Designing a minibinder against a cupin domain

An arginine on a strand supplies the only positive charge in a largely nonpolar site on the target, a cupin type-1 domain-containing protein from Pseudomonadota. The site also takes in a helix and proline-bearing loops, and a helical binder of 70 residues meets it mainly through its third helix.

Target sequence: MAAALWFTTARLTIHLSQNDNADGLTLIEHHMAQGFAVPLHVHQDEDESFYILQGEVRMQIADEVRRLTPGDAITVPGGTPHSFRVVSPEARFLSMTTGGFEAMIRSLARPAETEGLPPQAEPTDAEVAALVAACAAHGIAFQGPAVA

Starting binder: MTLLEYLESLSPEELDREAERMTRKYKRITKKFIKNGPEAAEEFVSAFFAFDIARNVWEKNGVDFKKYLR

Predicted structure:
């Protein structure tokens, strides 16, 4: 089983690394607490596909909002702004990408110290600066607030 | 003390005052980011995480922070 990482307030597992297959596919499992949200953002050089394993996620794709539950799948085309929020007590989903996202994650993530989620605390100014810089370096840009 | 611990220590009246202050600040910072783009991104992302933690506390305690977004 692949080693778990902590990235922001989520627990991630990189099940397939883009460096280990010819198609350059990254498969990451995300485990998040209630209320976890990602601001509106865009991936310039990759599609981001999602497959919901557990819980319920409200996802904004461009100007549309959808409720995703286990078994649902969706692809956010590269260049399309999106955000999401966990609206269940927790959620788990798979993400699939082929561009900069894996490298961005690996540049900031740290080995999980326990079996659970990381501390649910606000990042320091230095951590915010590092996140913004890592995203920019890997073709990911923030655009605004998360879906409600 | 974390932001979460701070907010959870507040009385209901104090929590509502913080909701007004933090929501109005987040709205202002968001507008600045939308206008200025990447140069304001760090300030926005910092405010986003603070506001998101706070909204979870406000929702749990029945605080109507959304009236301050209008």
């Amino acid at each position: 089983m692949a080693a778990a990482l902590w990235f922001t307030t989520a627990r991630l597992t990189i099940h397939l690394s883009q460096n280990d297959n010819a198609d350059g596919l990254t498969l990451i499992e995300h485990h998040m607490a209630q209320g976890f949200a990602v601001p509106l953002h865009v991936h310039q050089d990759e599609d981001e596909s999602f497959y919901i394993l557990q819980g319920e996620v409200r996802m904004q794709i461009a100007d549309e909002v959808r409720r995703l539950t286990p078994g649902d799948a969706i692809t956010v085309p590269g260049g399309t702004p999106h955000s999401f929020r966990v609206v269940s007590p927790e959620a788990r989903f798979l993400s699939m990408t082929t561009g900069g996202f894996e490298a961005m994650i690996r540049s900031l993530a740290r080995p999980a110290e326990t079996e659970g989620l990381p501390p649910q605390a606000e990042p320091t100014d230095a951590e915010v600066a590092a996140l913004v810089a890592a995203c920019a370096a890997h073709g990911i840009a923030f655009q605004g607030p998360a879906v409600a | 003390m974390t932001l979460l611990e701070y907010l959870e220590s507040l009385s209901p009246e104090e929590l509502d005052r913080e909701a007004e202050r933090m929501t109005r600040k987040y709205k202002r910072i968001t507008k600045k980011f939308i206008k200025n783009g990447p140069e304001a991104a760090e300030e926005f992302v910092s405010a986003f995480f603070a506001f998101d933690i706070a909204r979870n506390v406000w929702e749990k305690n029945g605080v109507d922070f959304k009236k301050y977004l209008r």

All structures and effects on binding here are computed predictions, not measurements. Each variant is compared with the parent sequence, meaning the best design so far.

1. Problem: Binder Phe44, on the third helix, rests against target Pro39, Gly144 and Pro145. Judge the phenylalanine 44 to leucine variant: does predicted binding drop? Solution: Yes, it drops sharply, and Phe44 stays. The variant has no reliable placement on the target. Prolines and glycine backbone pair well with a flat aromatic face, which leucine probably cannot replace.

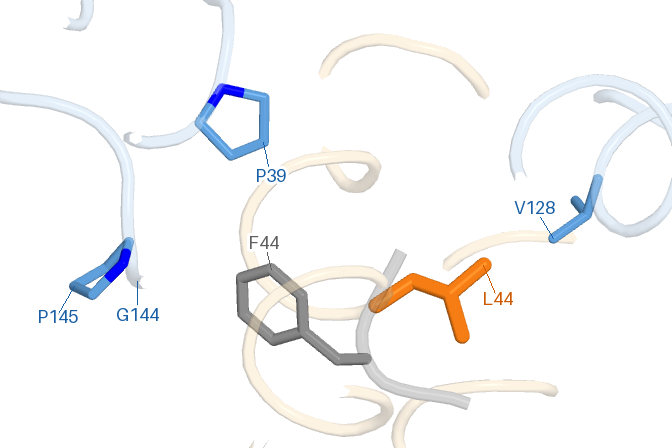
Phenylalanine 44 to leucine, with the old side chain gray, the new one orange, and target Pro39, Val128, Gly144 and Pro145 blue. Throughout, dashed lines are the polar contacts of just the one model drawn; a bond that most other predictions lack is treated as absent in the text.

2. Problem: Binder Phe49 lies against Pro123 in a target loop and Leu131 in the target helix. What is the expected effect of changing phenylalanine 49 to methionine? Solution: It is expected to diminish binding greatly, so Phe49 is kept. No convincing complex emerges. Methionine is also hydrophobic, which suggests that this spot needs the breadth and rigidity of a ring.

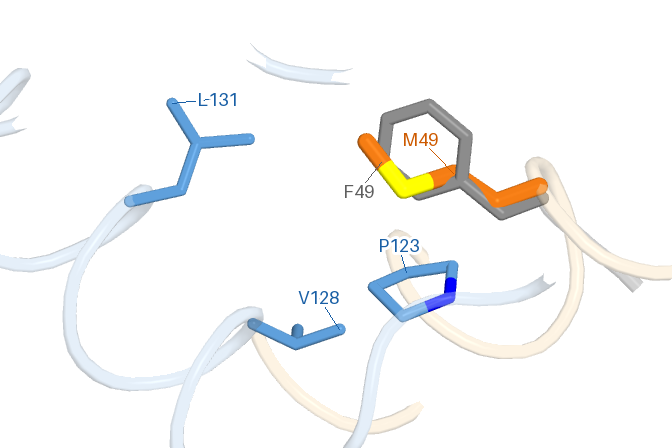
Phenylalanine 49 to methionine, beside target Pro123, Val128 and Leu131.

3. Problem: Binder Phe33, on the second helix, covers the target strand at Phe142, Gln143 and Gly144. Is predicted binding impaired by changing phenylalanine 33 to proline? Solution: Yes, severely, and the change is dropped. The binder's position becomes uncertain. Proline removes the aromatic ring and lacks the amide hydrogen that helices rely on, and either loss could be responsible.

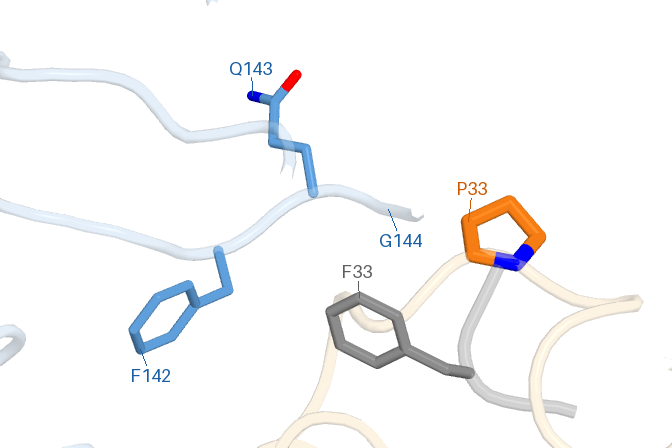
Phenylalanine 33 to proline, overlaid on the parent's pose with target Phe142, Gln143 and Gly144.

4. Problem: Binder Glu42, on the third helix, leans on Ala129 and Val132 of the target helix. Judge the glutamate 42 to leucine variant: does modelled binding drop? Solution: Yes, steeply, so Glu42 remains. Leucine keeps those partners and also reaches target Val128, so the contacts do not explain the result. Its branched bulk may sit awkwardly between the helices.

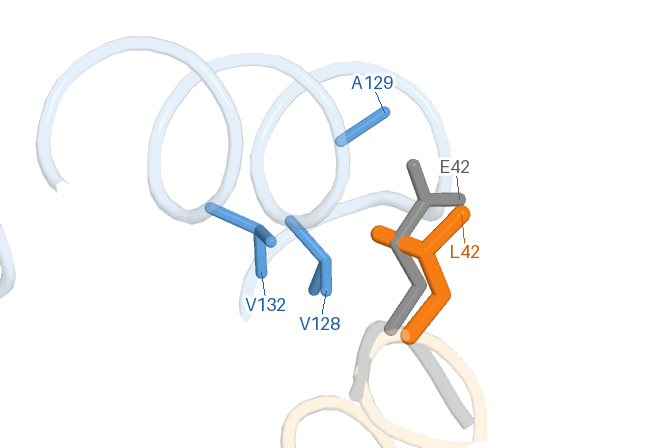
Glutamate 42 to leucine, facing target Val128, Ala129 and Val132.

5. Problem: Binder Asp52, on the third helix, forms a salt bridge with target Arg85. In brief, what should changing aspartate 52 to asparagine do? Solution: It is expected to enhance binding, and this variant becomes the parent sequence. Asn52 hydrogen-bonds to Arg85 and to the backbone of target Gly35. An amide can both donate and accept hydrogen bonds, so it probably suits this meeting of loop and strand better than a carboxylate, which only accepts.

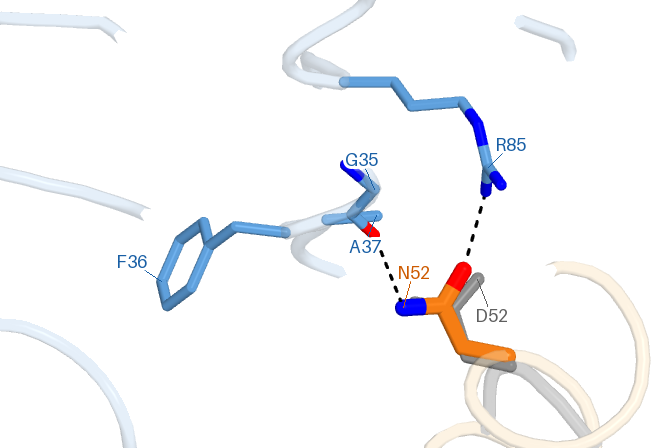
Aspartate 52 to asparagine, among target Gly35, Phe36, Ala37 and Arg85.

6. Problem: Binder Asn56, a turn further along, sits against target Gly35. Is predicted binding impaired by changing asparagine 56 to histidine? Solution: Yes, badly, and Asn56 is retained. Histidine only grazes target Gln34, while binder Tyr26 loses its contact with target Pro145. The larger ring may fit poorly against the loop and shift the binder.

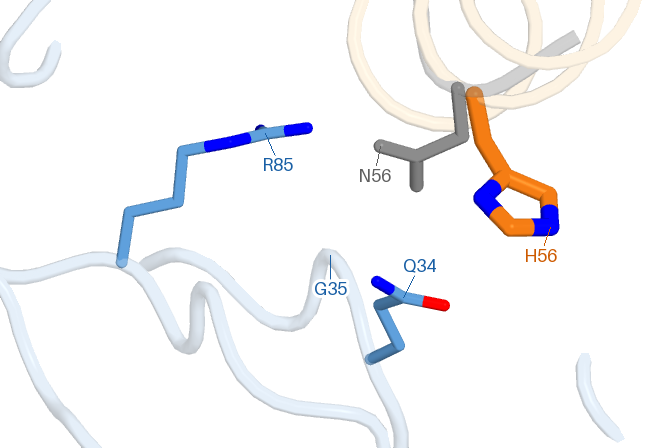
Asparagine 56 to histidine, with target Gln34, Gly35 and Arg85.

7. Problem: Binder Arg55 lies against target Arg85 although both are positive. Judge the arginine 55 to aspartate variant: does computed binding drop? Solution: Yes, it drops, and Arg55 stays. Aspartate forms a salt bridge with Arg85, but this apparently does not make up for the packing of the long arginine side chain. Pairing opposite charges is no guarantee of a better interface.

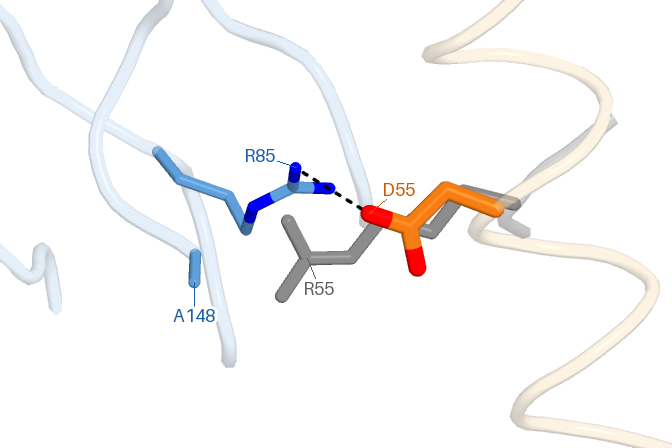
Arginine 55 to aspartate, with target Arg85 and Ala148.

8. Problem: Binder Phe33 spans target Phe142, Gln143 and Gly144. What is the expected effect of changing phenylalanine 33 to glutamine? Solution: Binding is expected to be much weaker, so the parent sequence stands. Glutamine hydrogen-bonds to the backbone of Phe142 but gives up the packing along the strand. That bond seems a poor exchange for a broad nonpolar surface.

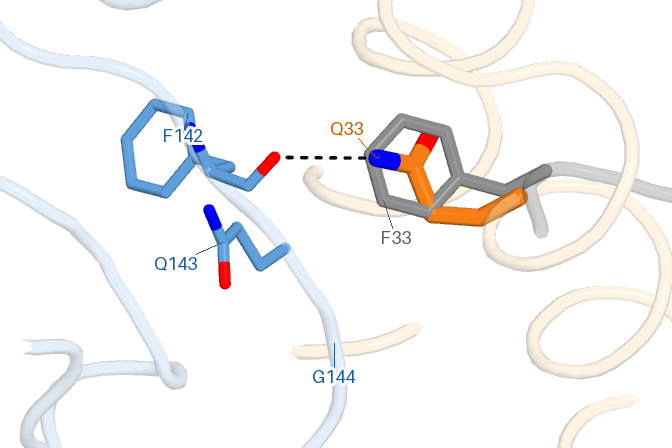
Phenylalanine 33 to glutamine, alongside target Phe142, Gln143 and Gly144.

9. Problem: Binder Phe48, on the third helix, nestles among target loop residues Ala37, Val38, Pro39 and Ala146. Is modelled binding impaired by changing phenylalanine 48 to leucine? Solution: Yes, heavily, and leucine is not carried forward. The variant finds no dependable docking arrangement. A branched side chain probably cannot lie against these loops as a flat ring does.

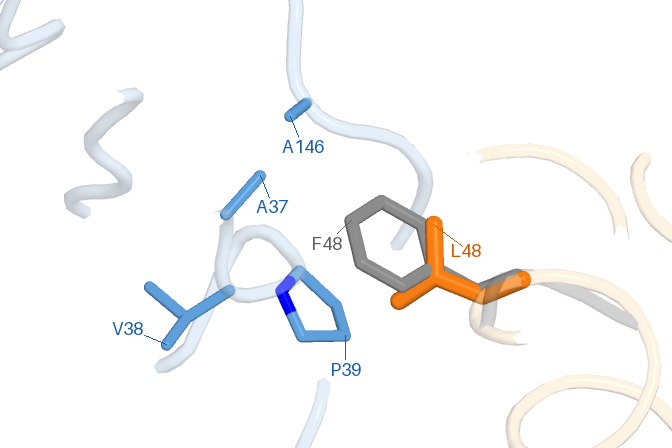
Phenylalanine 48 to leucine, overlaid on the parent's pose with target Ala37, Val38, Pro39 and Ala146.

10. Problem: Binder Glu59, late in the third helix, makes no consistent contact with the target. Judge the glutamate 59 to asparagine variant: does predicted binding drop? Solution: Yes, by a wide margin, so Glu59 is kept. Asparagine has no regular partner either, and binder Tyr26 slips off target Pro145. Contacts at position 59 offer no explanation, though asparagine's low helix propensity might contribute.

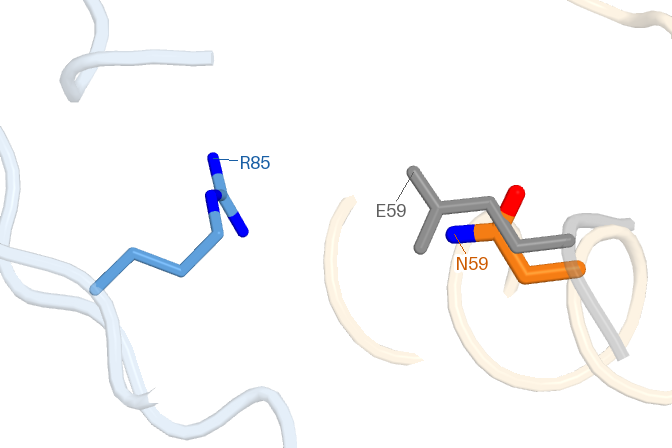
Glutamate 59 to asparagine, shown with target Arg85.

11. Problem: The ring of binder Phe33 still lies along target Phe142, Gln143 and Gly144. A short answer, please: what should changing phenylalanine 33 to leucine do? Solution: It is expected to diminish binding greatly, and Phe33 stays. Leucine reaches only Gln143, although binder Phe49 gains contact with target Thr8. Together with proline and glutamine, this suggests that covering the strand takes a large flat side chain.

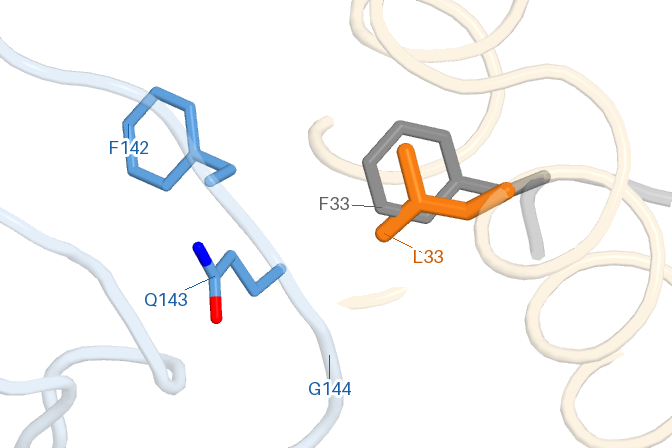
Phenylalanine 33 to leucine, beside target Phe142, Gln143 and Gly144.

12. Problem: Binder Glu42 meets target Ala129 and Val132. Is predicted binding impaired by changing glutamate 42 to alanine? Solution: No, it is roughly preserved, and the parent sequence is left as it is. Alanine just brushes target Val128, Ala129 and Val132, and binder Ile53 loses touch with target Ala121. The charge thus appears dispensable, which points to shape or bulk as the trouble with leucine here.

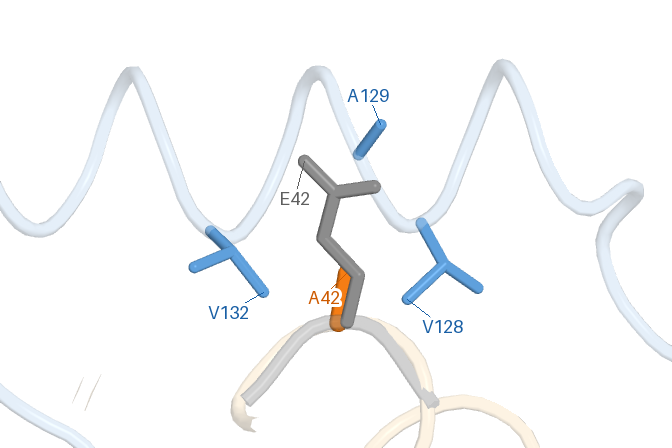
Glutamate 42 to alanine, facing target Val128, Ala129 and Val132.

13. Problem: Binder Phe48 contacts target Ala37, Val38, Pro39 and Ala146. Judge the phenylalanine 48 to histidine variant: does predicted binding drop? Solution: No, it climbs, and His48 joins Asn52 in the parent sequence. Histidine gives up Ala146 but keeps the other partners and hydrogen-bonds to the backbone of Ala37. Binder Phe49 also picks up target Thr8. Unlike leucine, histidine retains a flat ring, and the gain likely comes from adding a polar partner for the loop backbone.

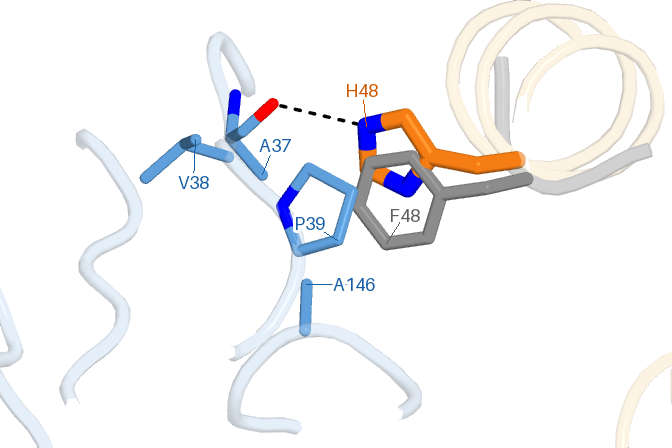
Phenylalanine 48 to histidine, among target Ala37, Val38, Pro39 and Ala146.

14. Problem: Binder Tyr26, on the second helix, makes only glancing contact with target Pro145 and Ala146. What is the expected effect of changing tyrosine 26 to histidine? Solution: It is expected to diminish binding, so Tyr26 remains. Histidine has no lasting contact with the target. Its smaller ring probably falls short of the loop, suggesting that even a light touch at the rim can matter.

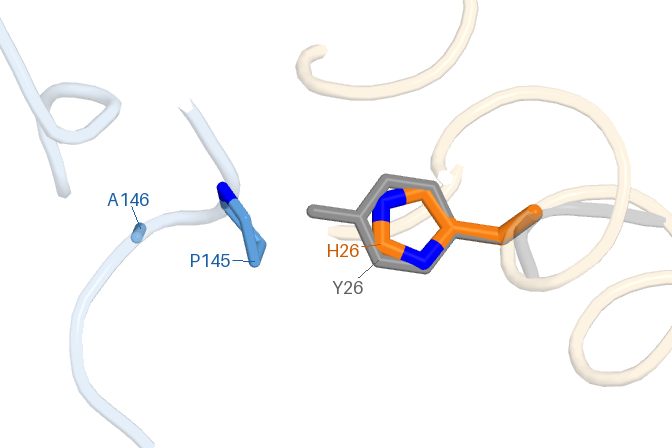
Tyrosine 26 to histidine, with target Pro145 and Ala146.

15. Problem: Binder Val45, on the third helix, tucks against target Val128, Val132 and Phe142. Is computed binding impaired by changing valine 45 to glutamate? Solution: Yes, severely, and Val45 is retained. The binder can no longer be placed with any certainty. The likely cause is the cost of burying a charge among hydrophobic side chains that cannot replace its surrounding water.

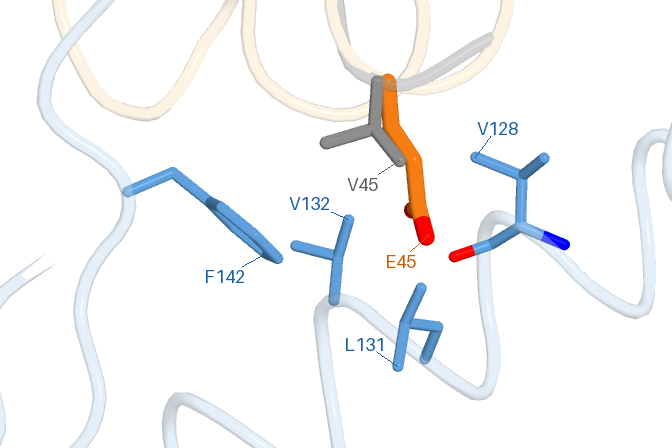
Valine 45 to glutamate, overlaid on the parent's pose with target Val128, Leu131, Val132 and Phe142.

16. Problem: Binder Ser46 rests on Val128 of the target helix. Judge the serine 46 to alanine variant: does modelled binding drop? Solution: No, it holds about steady, and the parent sequence keeps Ser46. Alanine touches the same valine, so the hydroxyl seems to add little, and either small side chain serves.

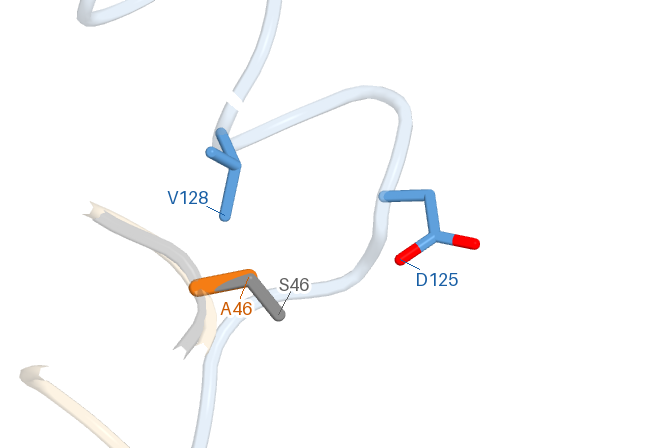
Serine 46 to alanine, near target Asp125 and Val128.

17. Problem: Binder Tyr26 skims target Pro145 and Ala146. In brief, what should changing tyrosine 26 to proline do? Solution: It is expected to diminish binding greatly, and Tyr26 stays. No well-defined complex results. Proline removes the aromatic ring and may also distort the helix carrying binder Thr30 and Phe33, which would explain why it fares worse than histidine.

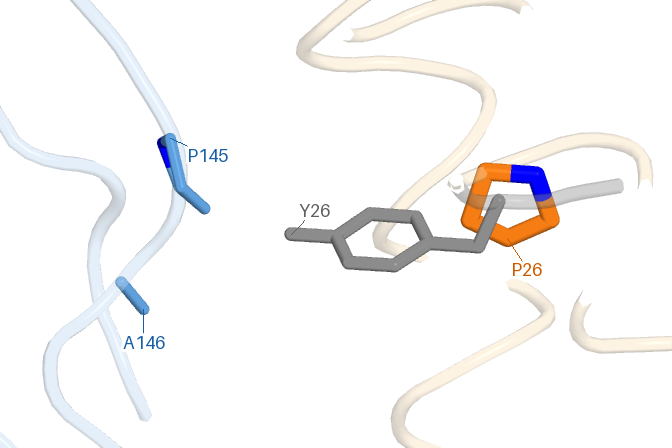
Tyrosine 26 to proline, overlaid on the parent's pose with target Pro145 and Ala146.

The best design carries two changes, aspartate 52 to asparagine and phenylalanine 48 to histidine. It is predicted to bind far better than the starting binder, and its interface is modelled with confidence.

Final binder: MTLLEYLESLSPEELDREAERMTRKYKRITKKFIKNGPEAAEEFVSAHFAFNIARNVWEKNGVDFKKYLR

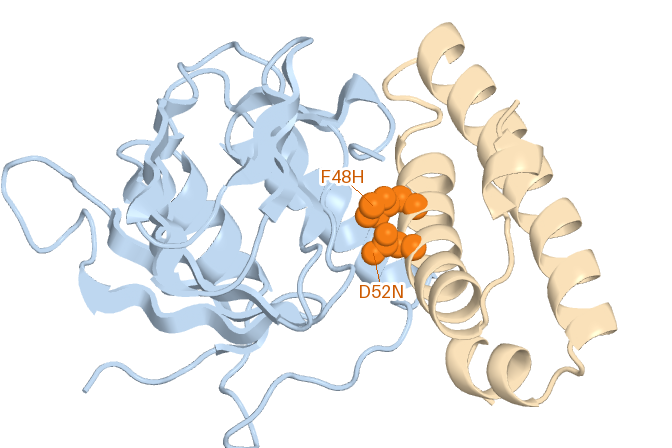
The whole final complex, with the target pale blue, the binder pale orange, and the changed side chains His48 and Asn52 as orange spheres.

What does this target want from a binder? The predictions favor an aromatic and hydrophobic core: binder Phe33 along the target strand from Phe142 to Gly144, Phe44 against target Pro39 and Pro145, Phe49 against target Pro123 and Leu131, and nonpolar Val45 between the target helix and Phe142. Beside that core they favor side chains that hydrogen-bond to loop backbone, with binder His48 offering a polar ring to target Ala37, and binder Asn52 linking target Gly35 and Arg85.

At the binder's rim, the predictions favor keeping Tyr26, Arg55, Asn56 and Glu59, while positions 42 and 46 each tolerate alanine. They disfavor replacing interface rings with nonaromatic side chains, putting proline in the second helix, placing leucine at 42 or burying a negative charge at 45. They also give no reason to chase a salt bridge with target Arg85, since aspartate makes one from either 52 or 55 and is the less favored residue at both.